Shaping a nanobody against thiamine-phosphate synthase

Our target is thiamine-phosphate synthase from Enterobacterales, possibly just one domain of it: MALLTFPATEQRLGLYPVVDSVEWIEHLLKAGVRTIQLRIKDLPEQAVESDIAHAIALGRHYQARLFINDYWQLAIKHCAYGVHLGQEDLDIARSSSDQQRAASSRTFHT

Our starting binder is a nanobody: EVQLVESGGGVVQPGGSLRLSCVASRITSSSHIMAWYRQTPGNQRDWLATIRRDGTENYADSVKGRFTVSRDNAKNTVYLQMNSLRPEDTALYYCRDGGNDYWGQGTLVTVSS

Predicted complex (target, then binder):
Amino acid sequence: MALLTFPATEQRLGLYPVVDSVEWIEHLLKAGVRTIQLRIKDLPEQAVESDIAHAIALGRHYQARLFINDYWQLAIKHCAYGVHLGQEDLDIARSSSDQQRAASSRTFHT
Amino acid sequence: EVQLVESGGGVVQPGGSLRLSCVASRITSSSHIMAWYRQTPGNQRDWLATIRRDGTENYADSVKGRFTVSRDNAKNTVYLQMNSLRPEDTALYYCRDGGNDYWGQGTLVTVSS
């Protein structure tokens, strides 16, 4: 059996907001929401890293399940709760499985 | 339907300056992150700069020091000030909202000697 570094999330997440800004994440967390996805599309990592890091820190502070869409390398670097990846990205992320921090993140395949 | 409309392109001499604008013209969902790209025929779009709602800027090495991104959140408008233009800056320039997959028509910049 092949070793997986990004296991599929084991629990049902239900409906949760998908947002593109840290400002919205903070509003939702203060309102009591505890499952959120940050989704920023098609920008280079250098342009989004500070937002991703900030979102992850907020999620940790509120003990929330905050998922990072697509940017799995930054999610691992900043110790995110989890990532949301499509199948193509998931295949790429699994082929890079030498990254031990993948076990601290959860993957939800859509 | 959300549209991003780039404007301000034109013909300019090497060493010259241009200011590009990008405005959401139909429905405003002012994105947290806005970006500028450029594209020459037959090539991929190259990222140039981003600006966040709070004004924080990031630049590609190729334009750092020559290009400045800014935004006016009240007008849902993003600007790209291009200085010290070179012939290799000739391209179709696009803005992009990082929260969606929409690309505008672009605005053409020609730097000719």
């Amino acid at each position: 059996m092949a070793l997986l570094t990004f296991p599929a999330t084991e629990q049902r997440l239900g409906l949760y907001p998908v947002v593109d800004s840290v400002e919205w994440i903070e509003h939702l967390l203060k309102a009591g929401v505890r499952t959120i996805q940050l989704r920023i599309k098609d920008l280079p990592e250098q342009a989004v890293e500070s937002d991703i890091a900030h979102a992850i820190a907020l999620g940790r502070h509120y003990q929330a399940r905050l998922f990072i869409n697509d940017y799995w390398q930054l999610a691992i670097k900043h110790c995110a709760y989890g990532v949301h990846l499509g199948q193509e990205d998931l295949d790429i992320a699994r082929s890079s499985s030498d990254q031990q921090r993948a076990a601290s993140s959860r993957t939800f395949h859509t | 339907e959300v549209q991003l409309v780039e404007s301000g392109g034109g013909v300019v001499q090497p060493g010259g300056s241009l200011r590009l604008s990008c405005v959401a013209s139909r429905i405003t969902s002012s994105s947290h992150i806005m970006a500028w790209y450029r594209q020459t025929p037959g090539n991929q779009r190259d990222w140039l700069a981003t600006i966040r709602r709070d004004g924080t800027e990031n630049y590609a090495d190729s334009v750092k020091g020559r290009f400045t991104v800014s935004r006016d959140n009240a007008k849902n408008t993003v600007y790209l000030q291009m200085n010290s233009l070179r012939p290799e800056d000739t391209a179709l320039y696009y803005c992009r909202d990082g929260g969606n997959d929409y690309w505008g028509q672009g605005t053409l910049v020609t730097v000719s000697s």

The site on the target comprises loop residues D20, S21, R39, I40, K41, D42, L43 and P44, and helical residues Q46, A47, V48, S50 and D51. We number each chain sequentially, without an antibody numbering scheme. Every structure and every effect on binding here is a computer prediction, and none is measured. We compare each mutant with the current lead, the best design so far.

We begin in the binder's CDR2. E57S, applied to the starting design, yields a predicted tighter binder of the target. The starting design has no reliable placement, and S57 makes no lasting contact, so contacts cannot explain the gain. Shedding a negative charge may help at a site with several aspartates. This mutant becomes the current lead.

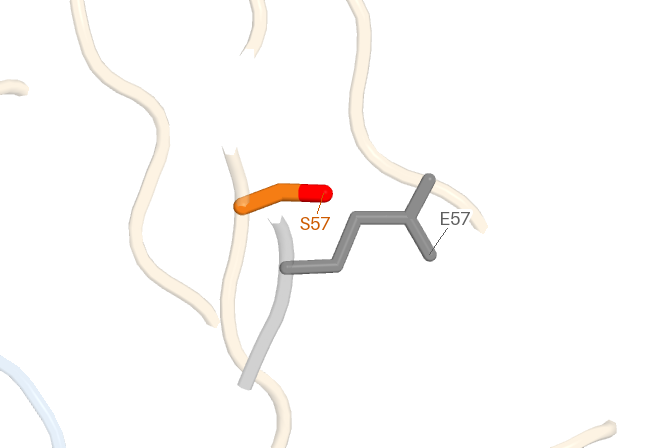
E57S, with the old side chain gray and the new one orange; target residues, blue in these close-ups, are too distant to be drawn here. Throughout, dashed lines are the polar contacts of just the one model drawn; a bond that most other predictions lack is treated as absent in the text.

The N58T variant is built from that lead, and toward the target it is predicted to be neither stronger nor weaker. N58, also in CDR2, rests against the target's A47, whereas threonine only grazes it. That packing seems to count for little here, and we keep N58.

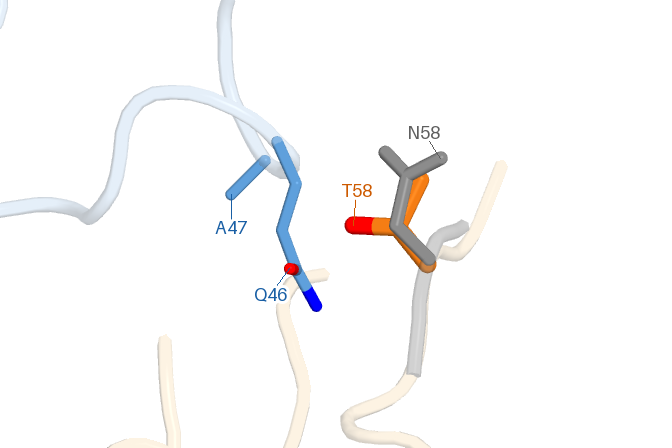
N58T beside the target's Q46 and A47.

The H32N variant is predicted to be a far stronger binder than the current lead. In CDR1, histidine lies against the target's D20 and S21. Asparagine keeps that packing and hydrogen-bonds to the backbone of D20, while its own backbone bonds to D20 as well. Elsewhere, the binder's R96 trades packing on the target's D42 for a hydrogen bond to its backbone, and the binder's D101 settles against K41. The compact amide probably seats the loop more precisely. H32N joins E57S in the lead.

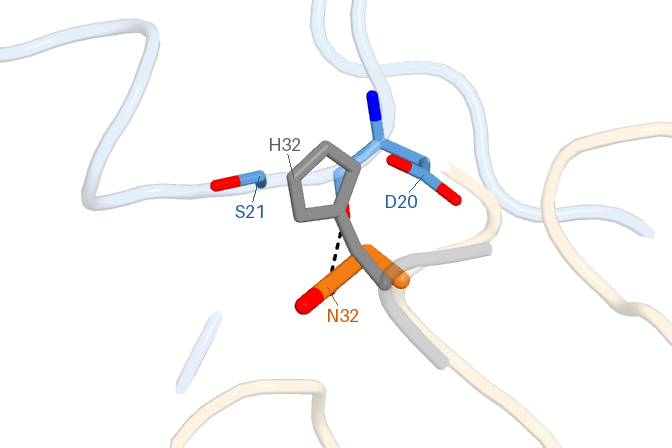
H32N with the target's D20 and S21.

Next door, S31D yields a much looser binder in the prediction. Serine brushes the target's D20, but aspartate has no stable contact, and the binder's R96 loses its bond to the D42 backbone. The spot may need a small, neutral, polar group, and an acid could also be repelled by D20. S31 stays.

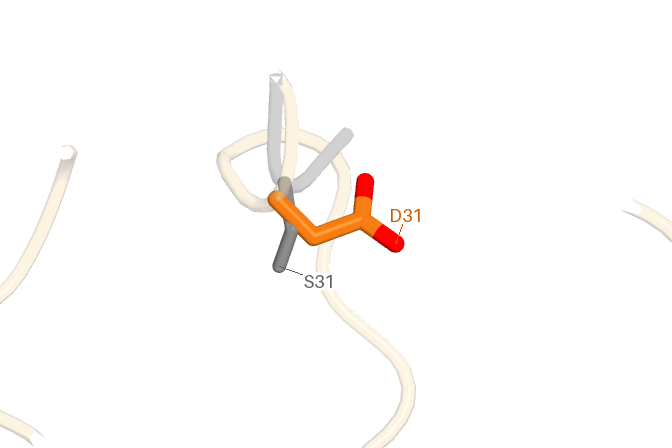
S31D, with no target residue near enough to draw.

We build G98A from the current lead, and it is computed to be much the weaker binder. This CDR3 glycine bonds backbone to backbone with the target's K41. Alanine keeps the bond and adds packing on the target's L43, but the binder's I33 loses its own contact with L43. Even a methyl group appears to crowd this spot, so we retain glycine.

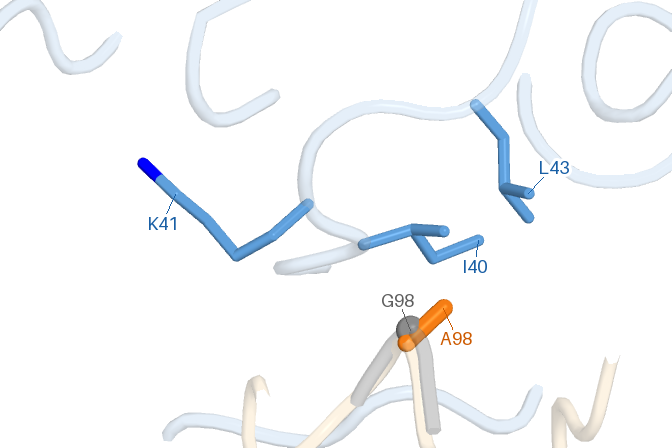
G98A near the target's I40, K41 and L43.

The I33W variant is expected to bind far more weakly than the current lead. In CDR1, I33 packs against the target's I40 and L43 and bonds to D20 through its backbone. Tryptophan bonds to the D20 backbone instead and extends the packing to D20, A47, V48 and D51. Meanwhile, the binder's Y37 leaves L43, R96 loses its bond to the D42 backbone, and D101 leaves K41. Isoleucine's shape probably lets the surrounding interface close in a way the large ring cannot. I33 stays.

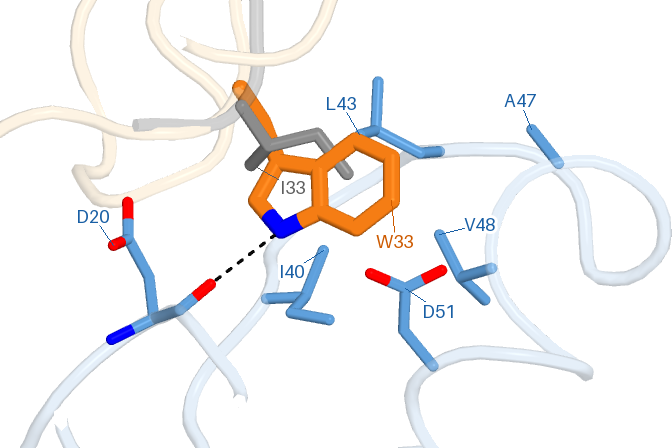
I33W among the target's D20, I40, L43, A47, V48 and D51.

Back in CDR3, G98Y yields a far looser predicted binder. Where glycine pairs with the backbone of the target's K41, tyrosine leaves the nanobody without a dependable placement. Together with alanine, this suggests that the close backbone approach leaves no room for a side chain. We keep G98.

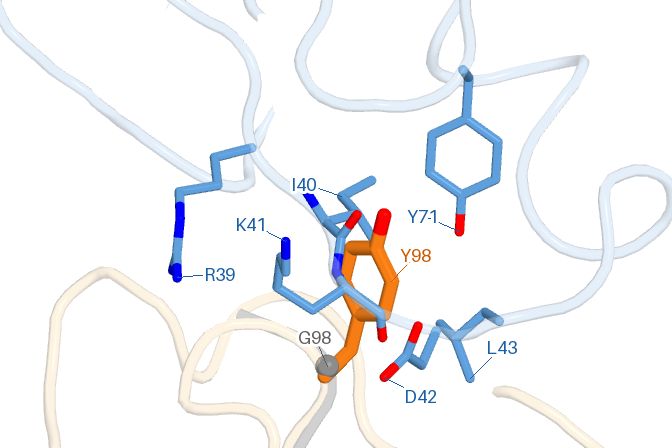
G98Y laid onto the earlier design's pose, with the target's R39, I40, K41, D42, L43 and Y71.

The S31R variant, made from the same lead, is modelled as much the weaker binder. Serine's light touch on the target's D20 disappears, and arginine finds no steady partner. The binder's R96 loses its bond to the D42 backbone, and D101 comes off K41. Since either charge does badly, charge alone is an unlikely explanation, and serine's size and hydroxyl may matter more. The lead is unchanged.

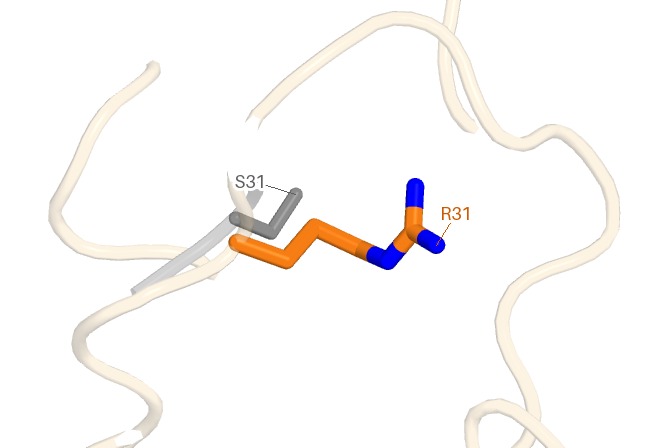
S31R, with no target residue within drawing range.

The R96E variant is a far weaker binder than the current lead, by prediction. This CDR3 arginine forms a salt bridge with the target's D42 and hydrogen-bonds to the backbones of K41 and D42. Glutamate gives all that up and sets a negative charge beside D42, while the binder's D101 loses K41. Lost bonds and repulsion probably both contribute, and R96 stays.

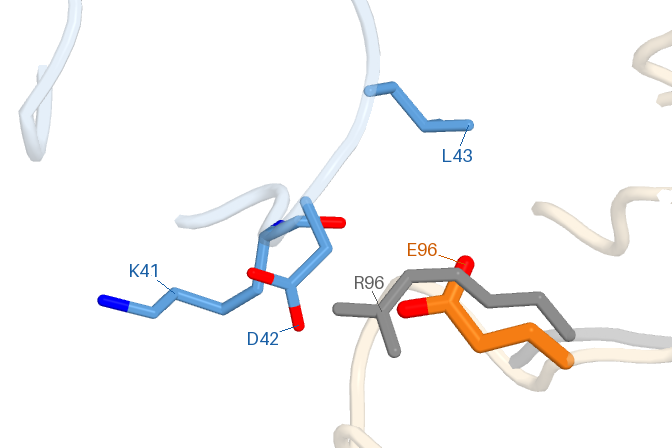
R96E facing the target's K41, D42 and L43.

N32R, applied to the lead, yields a binder expected to be much looser. Asparagine hydrogen-bonds with the target's D20 and packs against D20 and S21, but with arginine no convincing complex emerges. Although a positive charge looks attractive near an aspartate, this position seems to need the short amide's particular fit. We keep N32.

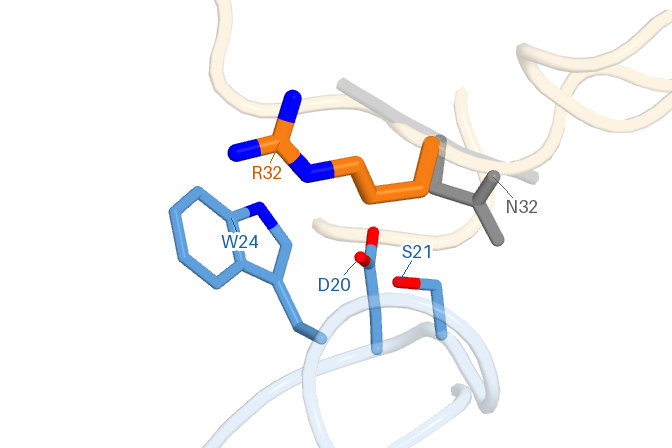
N32R near the target's D20, S21 and W24.

The I33L variant comes from the current lead, and toward the target it is predicted to be much weaker. Leucine still packs on the target's I40 and L43, but the backbone bond to D20 is gone, and the binder's R96 slips from bonding with the D42 backbone to packing on that residue. The two side chains are isomers, so, as with tryptophan, shape is the likely issue: isoleucine's branch near the backbone may hold CDR1 in position. I33 remains.

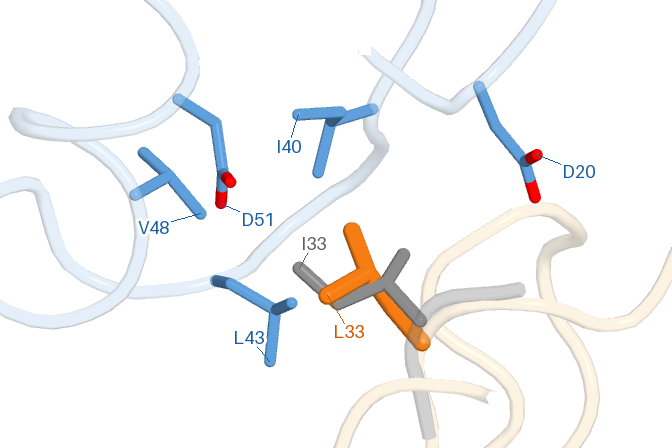
I33L with the target's D20, I40, L43, V48 and D51.

The T50V variant is computed to be a stronger binder than the current lead. In CDR2, threonine makes only glancing contact with the target's A47. Valine replaces the hydroxyl with a methyl and packs against both L43 and A47, which plausibly suits this nonpolar patch. The gain comes even though the binder's Y37 stops packing on L43 and R52 stops packing on D51. We carry this swap forward with E57S and H32N.

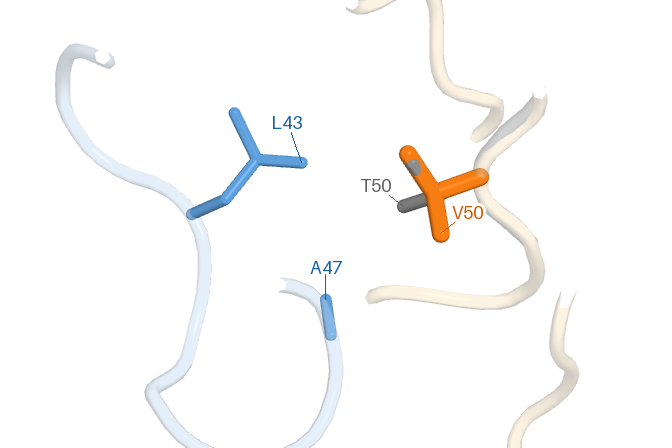
T50V against the target's L43 and A47.

S31V, applied to this new lead, yields a much looser binder in the model. Serine now hydrogen-bonds to the target's D20, while valine holds no steady contact. The binder's Y37 and R52 regain their packing, but I33 loses its bond to D20, V50 leaves L43, and N58 loses a bond to the backbone of Q46. Aspartate, arginine and valine all lack serine's small hydroxyl side chain, which may be their common problem. S31 stays.

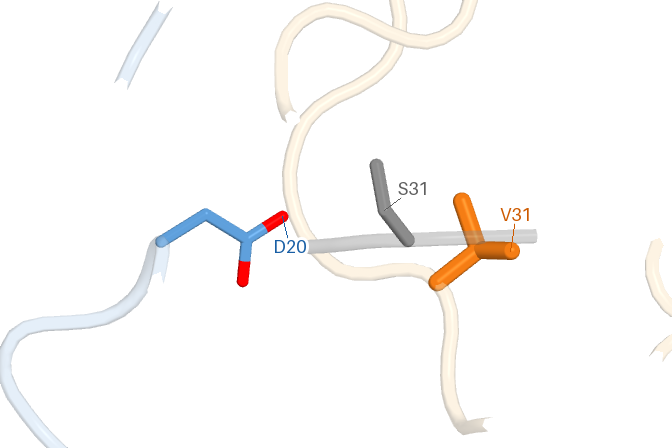
S31V beside the target's D20.

We make R52M from the current lead, and it is predicted to be far the weaker binder. This CDR2 arginine forms a salt bridge with the target's D51 and hydrogen-bonds to the backbone of A47. With methionine, the binder has no reliable placement. A long side chain without the charged, hydrogen-bonding tip is apparently not enough, so we retain R52.

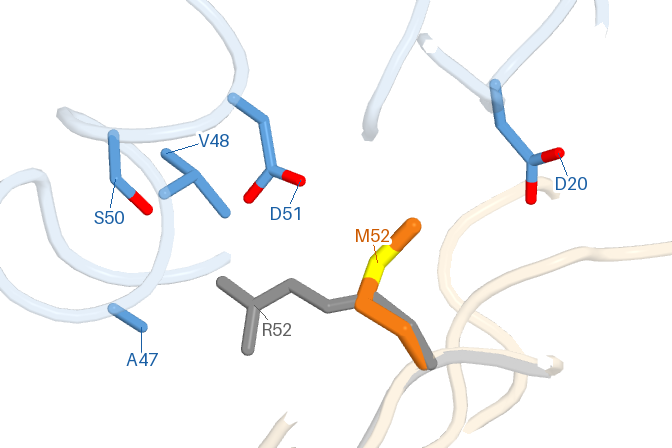
R52M laid onto the earlier design's pose, with the target's D20, A47, V48, S50 and D51.

The N32T variant is expected to be a much weaker binder than the current lead. Threonine merely skims the target's D20, giving up asparagine's hydrogen bonds and its packing on S21. The binder's I33 loses its bond to D20, V50 leaves L43, and N58 loses Q46. Restored packing by Y37 and R52, and a new salt bridge from the binder's R53 to the target's E23, do not compensate. Asparagine seems to offer a geometry that histidine, arginine and threonine cannot match, and it stays.

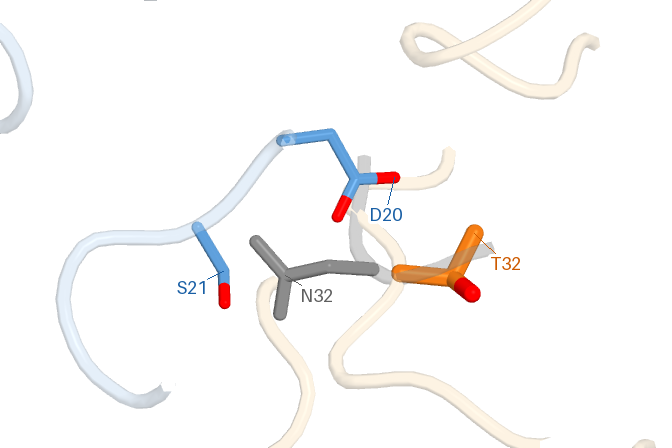
N32T next to the target's D20 and S21.

R52S yields a far looser predicted binder of the target. Arginine engages the target's D51 and the A47 backbone, whereas the serine mutant cannot be placed with any confidence. Like methionine, serine lacks the positive tip, which suggests that these polar contacts anchor CDR2. We keep R52.

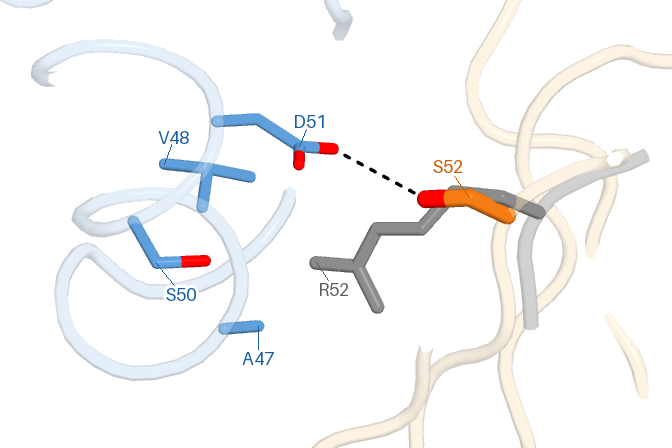
R52S near the target's A47, V48, S50 and D51.

The best design overall is E57S+H32N+T50V, which has a confidently modelled interface and is predicted to bind far better than the start: EVQLVESGGGVVQPGGSLRLSCVASRITSSSNIMAWYRQTPGNQRDWLAVIRRDGTSNYADSVKGRFTVSRDNAKNTVYLQMNSLRPEDTALYYCRDGGNDYWGQGTLVTVSS

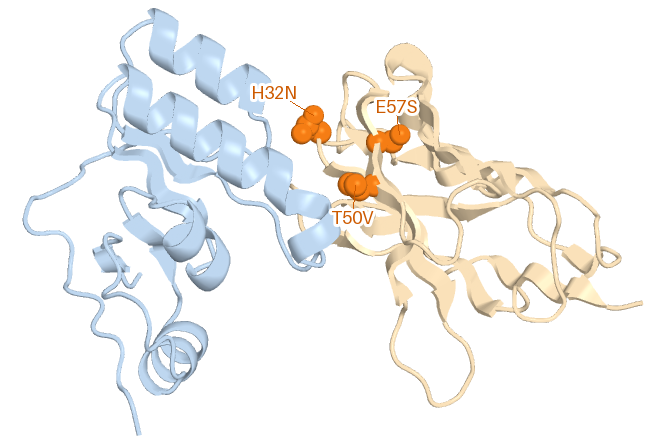
The whole final complex, with the target pale blue, the binder pale orange and the side chains that differ from the start as orange spheres.

So what does this target want? Around its D20, the predictions favor a precise network of hydrogen bonds from the binder's S31, N32 and the backbone of I33. Over its I40, L43 and A47, they favor compact, branched, nonpolar side chains, namely the binder's I33 and V50. Its D42 and D51 each call for an arginine, R96 and R52 respectively, that also bonds to nearby target backbone. Its K41 backbone is best met by glycine at binder position 98. The binder's Y37, W47, N58 and G99 add supporting contacts, though only N58 is tested, and it tolerates threonine in an earlier lead. Serine is preferred to glutamate at binder position 57, for reasons the contacts leave open.

The predictions argue against adding a side chain at binder position 98, removing either arginine, putting charge at 31 or 32, or reshaping 33. At this site they favor an exact fit, and a swap that adds contacts locally can still cost more across the rest of the interface.